# A nanobody against a Salinisphaera orenii GAF domain

A tyrosine on one strand of the target, a GAF domain-containing protein from Salinisphaera orenii, sits among aliphatic side chains and meets two phenylalanines of the starting nanobody. Helices and loops bearing charged residues surround this hydrophobic patch. All structures and changes in binding described here come from a computer model's assessment of predicted interfaces, and none is measured.

Target sequence: MDEVLEQLATAVESDDLEALVRPFLSILERVSGLESTYMTRIDTDRGIQDILFARNSGDLTVAEGLTVPWGDTLCKRALEDDVTWATDVPTRWGDSAAAGELGLVTYVNEPVTIGDDRVYGTCAARARRGCRKRPTRAA

Starting nanobody: EVQLVESGGGLVQTGGSLRLSCTASGSIFRFQDMGWYRQVPGTQYELVAGILDYFFIKYEDSVKGRFTISRDNAKNTLYLQMNSLKPEDTGMYYCAGRKPGRSELSWGQGTQVTVSS

A model of the two together, with the target as the first chain:
């Protein structure tokens, strides 16, 4: 893991990033069983993140190529809580309606800082198979 | 407060298609979670399709492969493309969103989808 993170840190400013990351996401999926593996680029000054690369092998889908707000996301929670590997998402983030509705069980986050204001992270998630959750209406 | 307005419902025959639209009166990114819900007879709403935590996409099992959710951020509009419709898809469809840190959904008024045999 540490060697891969060092290679990613070296590669993020080059055209070779996609060629490095896509095989890594495939390997991570096969080894870990995590059905969505993805890499984001975070701009904390603007409060946005780009979903650069995603691999989806199950029902959970992460859309590649989006630019979205970063605040209050699960990725931000993982960074703020210094969480790199969590198998207890329902307990740890039980207040997250998104995590509950997605049925997330496992969340992995490995941040890489490049330059002064850009953070990259390799994230992975798995939902519990067959688990159905209902939205809370008027709590 | 941001309002959600649905459109695109109607009557269609089995096997047909409809596209639902949901336009937010302000920025759609005021909602961290957005989705289409349909009311199950009785007491609760079922998530049909959602874009959750801004970029995770989830579908209810019975619609997977037939329905596609999408979001046009510039138009502040959420869409649901519904293909291969079945009579059991009949119902009132609601666009709903959840603001960061909140547990409650903000609901639209709903649009009726009726699928005839």
């Amino acid at each position: 893991m540490d060697e891969v993170l060092e290679q990613l840190a070296t590669a993020v400013e080059s055209d070779d990033l996609e060629a490095l990351v896509r095989p890594f996401l495939s390997i991570l999926e096969r080894v870990s069983g995590l059905e969505s593996t993805y890499m984001t680029r975070i701009d904390t000054d603007r409060g946005i993140q780009d979903i650069l690369f995603a691999r989806n092998s199950g029902d959970l889908t992460v859309a590649e190529g989006l630019t979205v707000p970063w605040g209050d996301t699960l990725c931000k929670r993982a960074l703020e809580d210094d969480v790199t590997w969590a198998t207890d998402v329902p307990t740890r983030w039980g207040d997250s309606a998104a995590a509950g509705e997605l049925g997330l069980v496992t969340y992995v986050n490995e941040p890489v800082t490049i330059g002064d204001d850009r953070v990259y992270g390799t994230c992975a998630a798995r939902a519990r198979r067959g688990c159905r959750k209902r939205p809370t209406r008027a709590a | 407060e941001v309002q959600l307005v649905e459109s695109g419902g109607g009557l269609v025959q089995t096997g047909g298609s409809l596209r639902l639209s949901c336009t937010a009166s302000g920025s759609i990114f005021r909602f961290q979670d957005m989705g289409w819900y349909r009311q199950v007879p009785g007491t609760q709403y079922e998530l049909v399709a959602g874009i959750l935590d801004y970029f995770f996409i989830k579908y209810e099992d019975s619609v997977k492969g037939r329905f596609t959710i999408s979001r046009d951020n510039a138009k502040n509009t959420l869409y649901l493309q519904m293909n291969s419709l079945k009579p059991e898809d009949t119902g009132m469809y609601y666009c709903a969103g959840r603001k960061p840190g909140r547990s409650e959904l903000s609901w639209g008024q709903g649009t009726q989808v009726t699928v005839s045999s």

The binder is a 117-residue VHH, numbered sequentially rather than by an antibody convention. Each candidate carries one change and is compared with the template, the best design up to that point.

## The CDR2 region

The first candidate, I57→F in CDR2, is predicted to be tolerated, with affinity about unchanged. The backbone hydrogen bond to target T61 persists, and the ring adds packing against target T61, A63 and L66. However, binder F55 loses its backbone bond to target A63, and binder Y37 loses contact with target P135. These losses may offset the gains, and the template keeps I57.

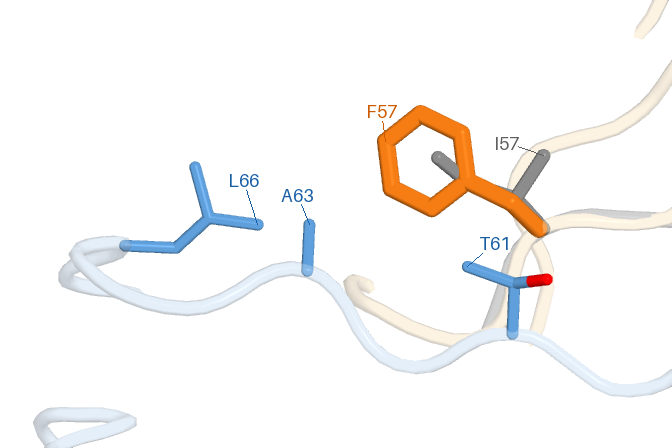
I57→F beside target T61, A63 and L66, with the old side chain in gray, the new one in orange and target residues in blue. In every panel, a dashed line is a polar contact in that particular model; the discussion ignores those that don't recur across predictions.

With Y54→S, also in CDR2, predicted affinity increases. The tyrosine packs against target V68, P69 and T73, whereas serine keeps the V68 contact and hydrogen-bonds to the P69 backbone. In CDR1, binder F29 gains contacts with target I48 and T67, and binder Q32 with target G71, although binder P100 leaves target D72. The smaller side chain may let the neighbouring loop settle closer. S54 enters the template.

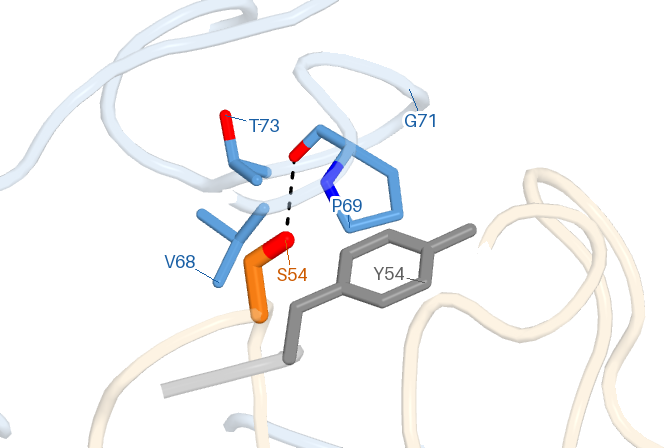
Y54→S with target V68, P69, G71 and T73.

At the end of CDR2, K58→R is predicted to be advantageous. Both residues pack on target L102, but the hydrogen bond shifts from the backbone of target E101 to that of L102. Arginine also packs against target R132 despite their like charges, as flat guanidinium groups can. In the framework, binder Y37 gains packing on target E101, and binder V40 and Q44 reach target R134, suggesting a better fit across a wider area. R58 is carried forward.

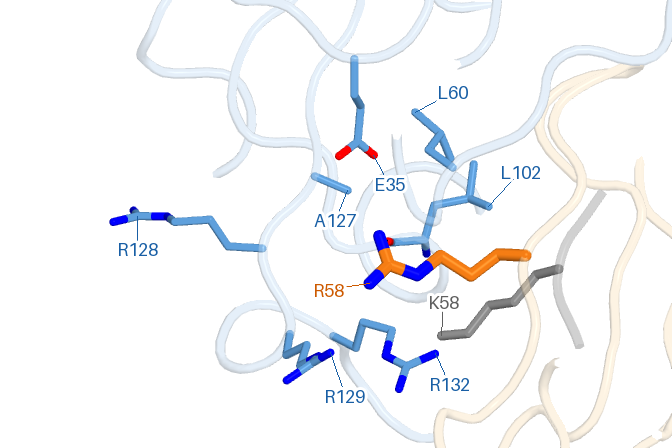
K58→R near target L102, R129 and R132.

## CDR1 and CDR3 beside the target helix

Predicted affinity decreases sharply with D33→R in CDR1. The aspartate only grazes target A98, and the candidate yields no reliable binding pose from which to read new contacts. Either the added length or the reversed charge could be responsible.

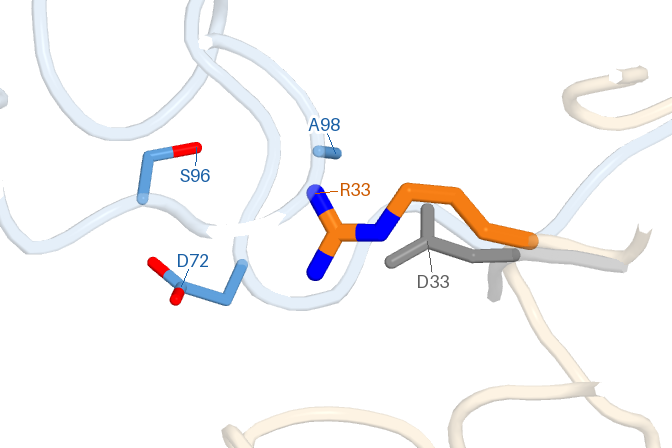
D33→R overlaid on the template's pose, with target D72, S96 and A98.

In CDR3, L105→W is predicted to be damaging. Leucine packs on target P135, while tryptophan gives up that contact and only brushes target E101. Binder Y37 also loses its hydrogen bond and packing with E101, and binder V40 separates from target R134. The bulky indole appears to disturb the adjacent framework contacts, so L105 stays.

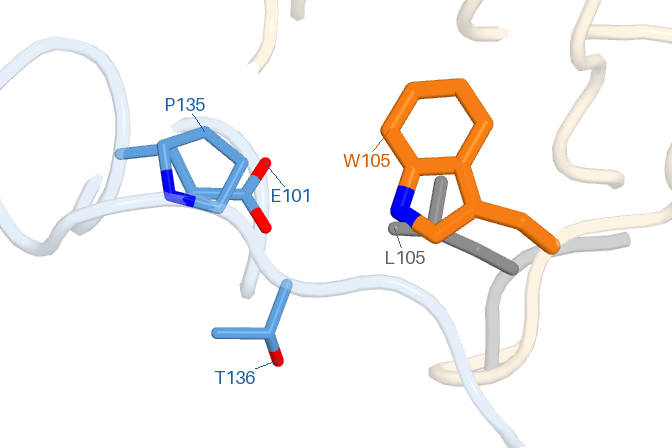
L105→W with target E101, P135 and T136.

R98→S, at the base of CDR3, causes a large decrease in predicted affinity. Arginine packs on target A97 and forms a salt bridge with target E101; serine is short and uncharged and makes no consistent contact. Binder V40 and Q44 also lose target R134, and binder Y45 loses its backbone bond to target P135. The salt bridge may therefore help hold the framework in position.

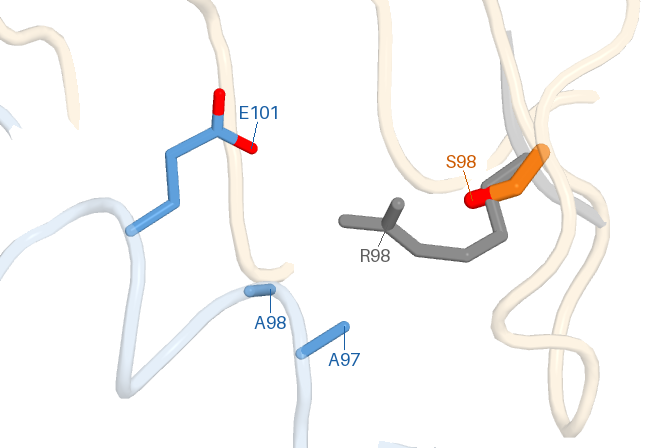
R98→S with target A97, A98 and E101.

## Around the hydrophobic patch

The conservative CDR2 change L52→I is predicted to be severely damaging. Leucine packs on target E101 and L102, whereas isoleucine contacts A98 and L102. Binder D53 also gains contact with target A98, and binder F56 loses target Y107. Branching nearer the backbone may shift the loop, although these modest differences do not fully explain the size of the effect.

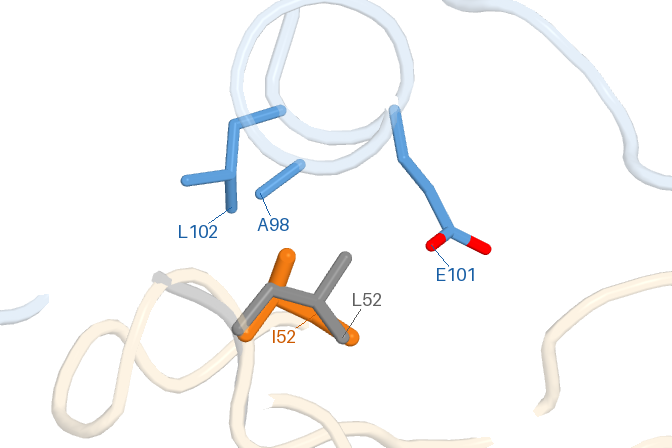
L52→I with target A98, E101 and L102.

For F55→S in CDR2, predicted affinity decreases steeply. The phenylalanine lies against target Y38, Q49, I51, V62 and V68, and its backbone bonds to target A63. With serine, the model cannot place the binder with confidence. A small polar side chain probably leaves this largely nonpolar surface unfilled.

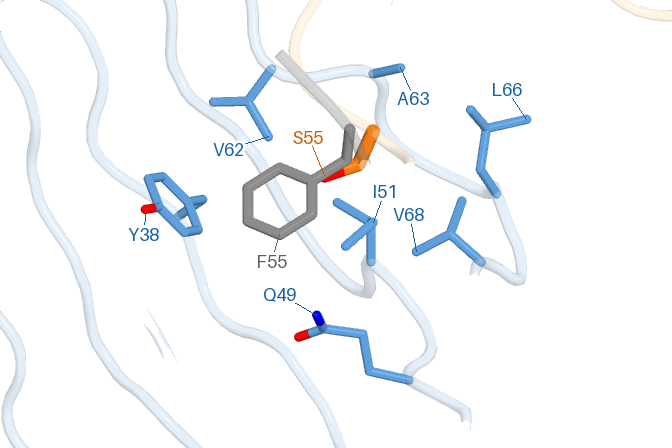
F55→S overlaid on the template's pose, with target Y38, Q49, I51, V62 and V68.

In CDR1, D33→E is predicted to be highly damaging. Like arginine, glutamate gives no dependable pose in place of aspartate's light contact with target A98. Because this change preserves the charge, charge reversal cannot account for both results. Limited room, or a role for aspartate in shaping the binder, would fit both.

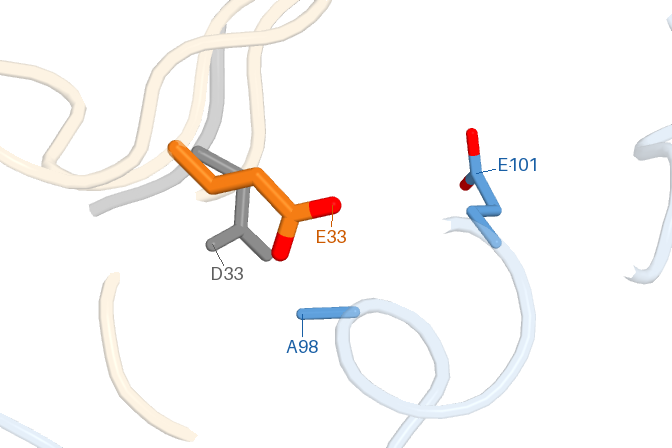
D33→E overlaid on the template's pose, with target A98 and E101.

Predicted affinity decreases with F55→H, though less than with serine. Histidine retains packing on target Y38, I51 and V62 and the backbone bond to A63, and it adds a hydrogen bond to Y38. It loses target Q49 and V68, while binder Y37 and V40 lose packing farther away. A ring seems to preserve the pose, but the new polar bond apparently does not replace phenylalanine's broader hydrophobic coverage.

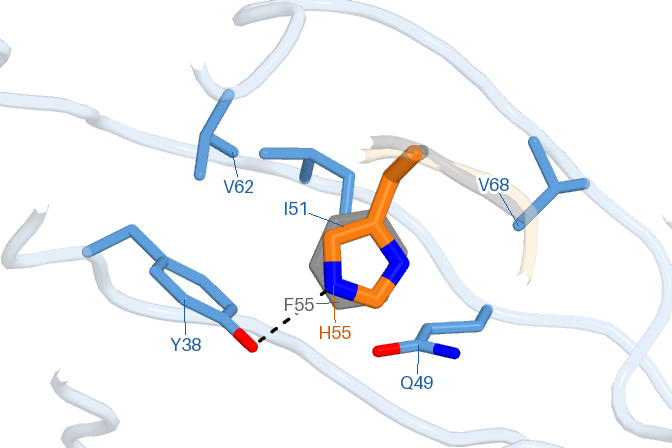
F55→H with target Y38, Q49, I51, V62 and V68.

## The helix and its flanking loops

The CDR3 change R98→V is predicted to be strongly damaging. Valine keeps neither the packing on target A97 nor the salt bridge to target E101, and the same framework contacts with target R134 and P135 disappear as with serine. Binder L47 gains contact with E101, evidently without compensating. Neither a short polar nor a short nonpolar residue stands in for arginine.

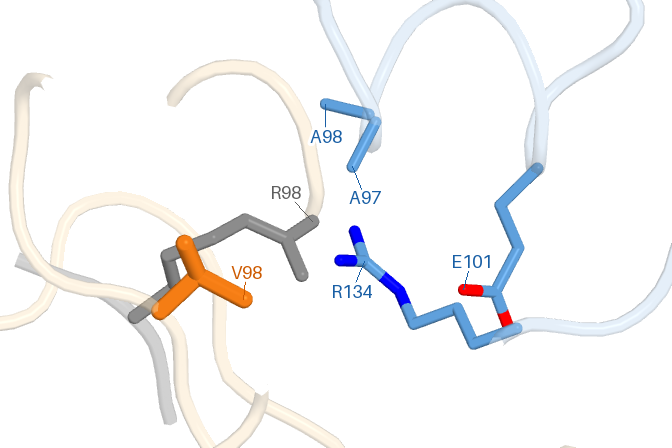
R98→V with target A97, A98, E101 and R134.

Predicted affinity increases with I57→Y in CDR2. Tyrosine keeps the backbone bond to target T61 and the packing on target A63, but drops the template's packing on T61. Binder G108 gains a backbone hydrogen bond to target R137, while binder S54 loses its packing on target V68 and its bond to P69. These contacts do not clearly explain the gain. Phenylalanine is neutral here, which could point to the hydroxyl, but that comparison uses an earlier template. Y57 joins the template.

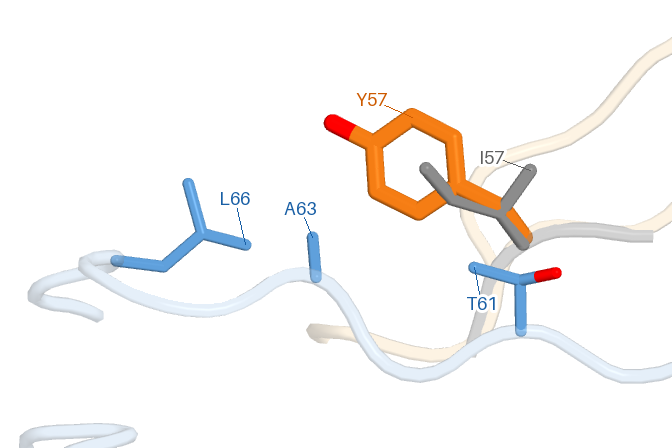
I57→Y with target T61, A63 and L66.

S103→E in CDR3 is predicted to be tolerated, leaving affinity much the same. Serine makes only marginal contact with target A97, and glutamate lies near the like-charged target D95. The position is probably peripheral enough for any repulsion to matter little. The template retains S103.

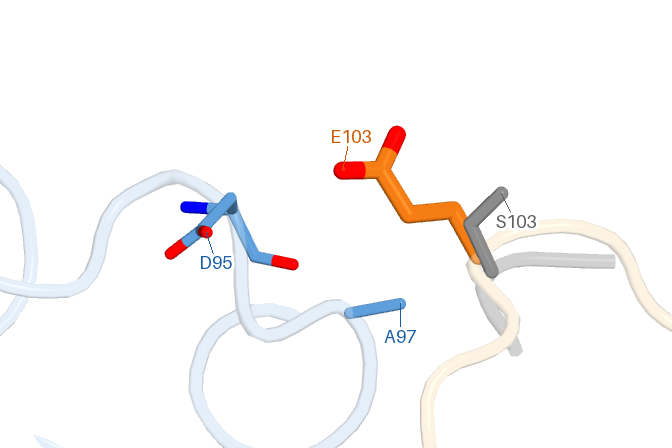
S103→E with target D95 and A97.

## Backbone contacts along the target surface

Restoring the original CDR2 lysine, R58→K, produces a large decrease in predicted affinity. Lysine still packs on target L102 and R132 but lacks the hydrogen bond to the L102 backbone. Binder Q44 and Y45 lose their links to target R134 and P135, and binder D61 loses a salt bridge with target R129. Positive charge alone thus seems insufficient, and arginine's reach and bonding geometry are the likely difference.

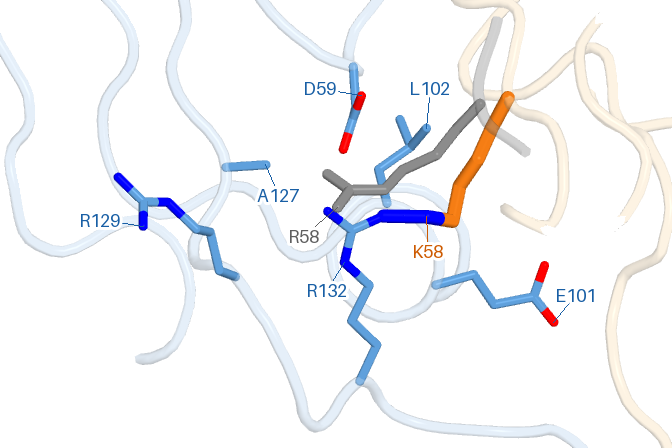
R58→K with target E101, L102, R129 and R132.

At the same position, R58→P is predicted to be very damaging. No credible pose emerges. Proline cannot supply arginine's bond to target L102 or match its reach toward target R132, and it may distort the backbone next to the bond between binder Y57 and target T61.

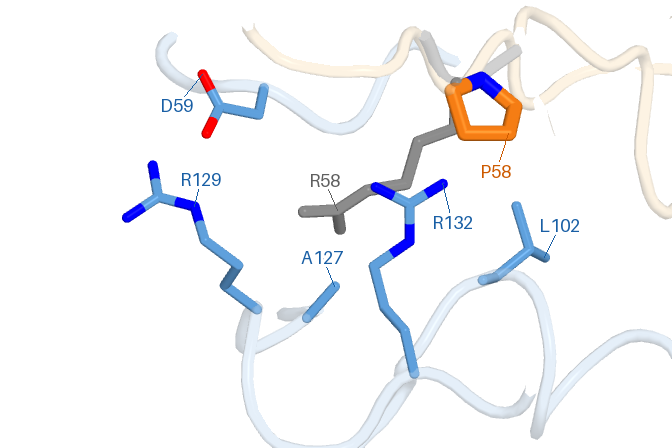
R58→P overlaid on the template's pose, with target L102, R129 and R132.

Predicted affinity decreases greatly for S54→R in CDR2. In this template serine only skims target V68, P69 and T73, yet arginine leaves the pose unresolved. Together with the preference for serine over tyrosine, this suggests that compactness matters more here than direct contact.

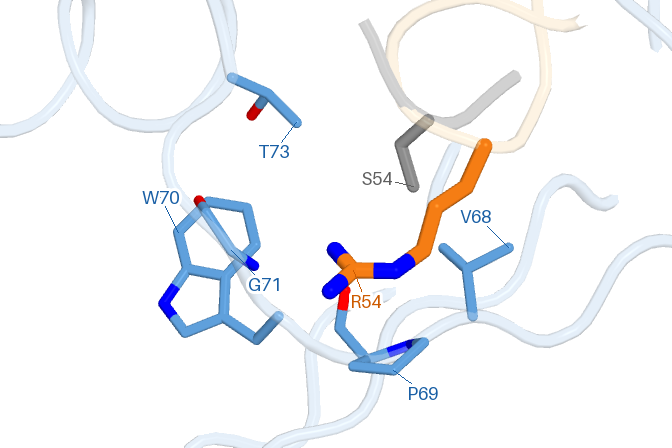
S54→R overlaid on the template's pose, with target V68, P69 and T73.

The neighbouring change D53→N is predicted to be severely damaging. Aspartate packs on target T73 and L74 and hydrogen-bonds to the L74 backbone, whereas the asparagine candidate has no trustworthy pose. The two residues are similar in size, so the carboxylate, a strong acceptor for backbone NH groups, is probably what counts.

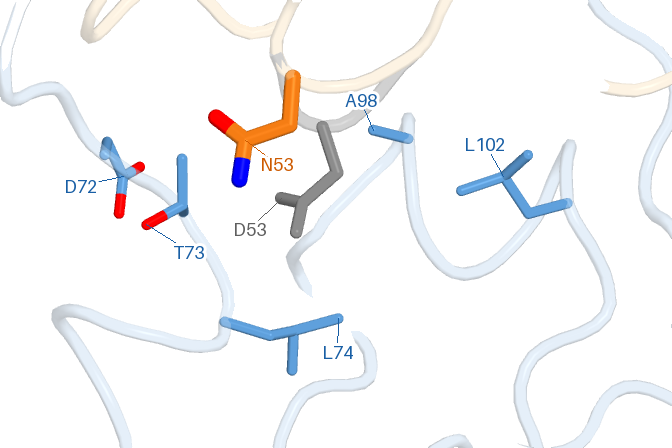
D53→N overlaid on the template's pose, with target D72, T73 and L74.

With R98→Y in CDR3, predicted affinity decreases substantially. The model finds no convincing pose once arginine's contacts with target A97 and E101 are removed. Tyrosine is large but cannot form the salt bridge, a deficiency it shares with serine and valine.

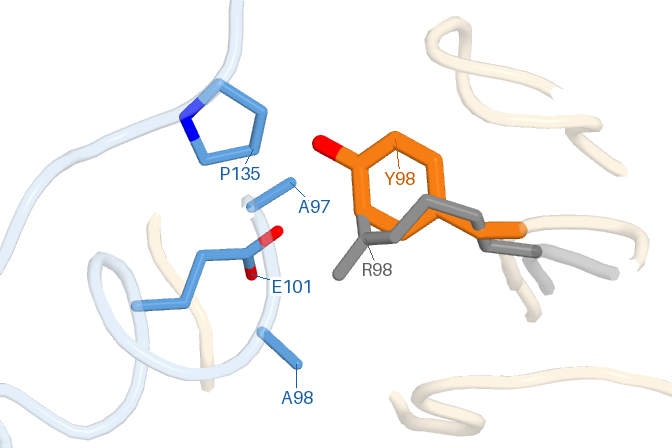
R98→Y overlaid on the template's pose, with target A97, A98, E101 and P135.

## The resulting interface

The best design combines Y54→S, K58→R and I57→Y. Its predicted affinity is far higher than that of the starting nanobody, and its interface is modelled with confidence.

Final sequence: EVQLVESGGGLVQTGGSLRLSCTASGSIFRFQDMGWYRQVPGTQYELVAGILDSFFYRYEDSVKGRFTISRDNAKNTLYLQMNSLKPEDTGMYYCAGRKPGRSELSWGQGTQVTVSS

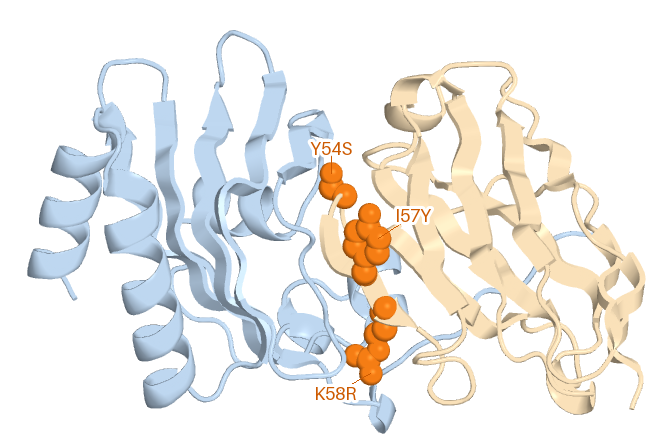
The final complex, with the target in pale blue, the binder in pale orange and side chains that differ from the start as orange spheres.

The predictions favor an interface centred on CDR2. Binder F55 and F56 cover the hydrophobic patch around target Y38 and V62, with a nonpolar aromatic ring preferred at 55; position 56 is untested. Around them, the model favors leucine at binder 52, a carboxylate at 53 facing the target L74 backbone, a small residue at 54 and tyrosine at 57. Two binder arginines appear to anchor the target helix, R58 through the backbone of L102 and R98 through a salt bridge to E101. Binder L105 and the framework extend the interface over target R134, P135 and R137.

The predictions disfavor longer side chains at binder 33 and 54, a bulky ring at 105, polar replacements at 55 and removal of either arginine. Even close substitutes are costly at 33, 52, 53 and 58, so this target appears to require a precise match of shape as well as charge.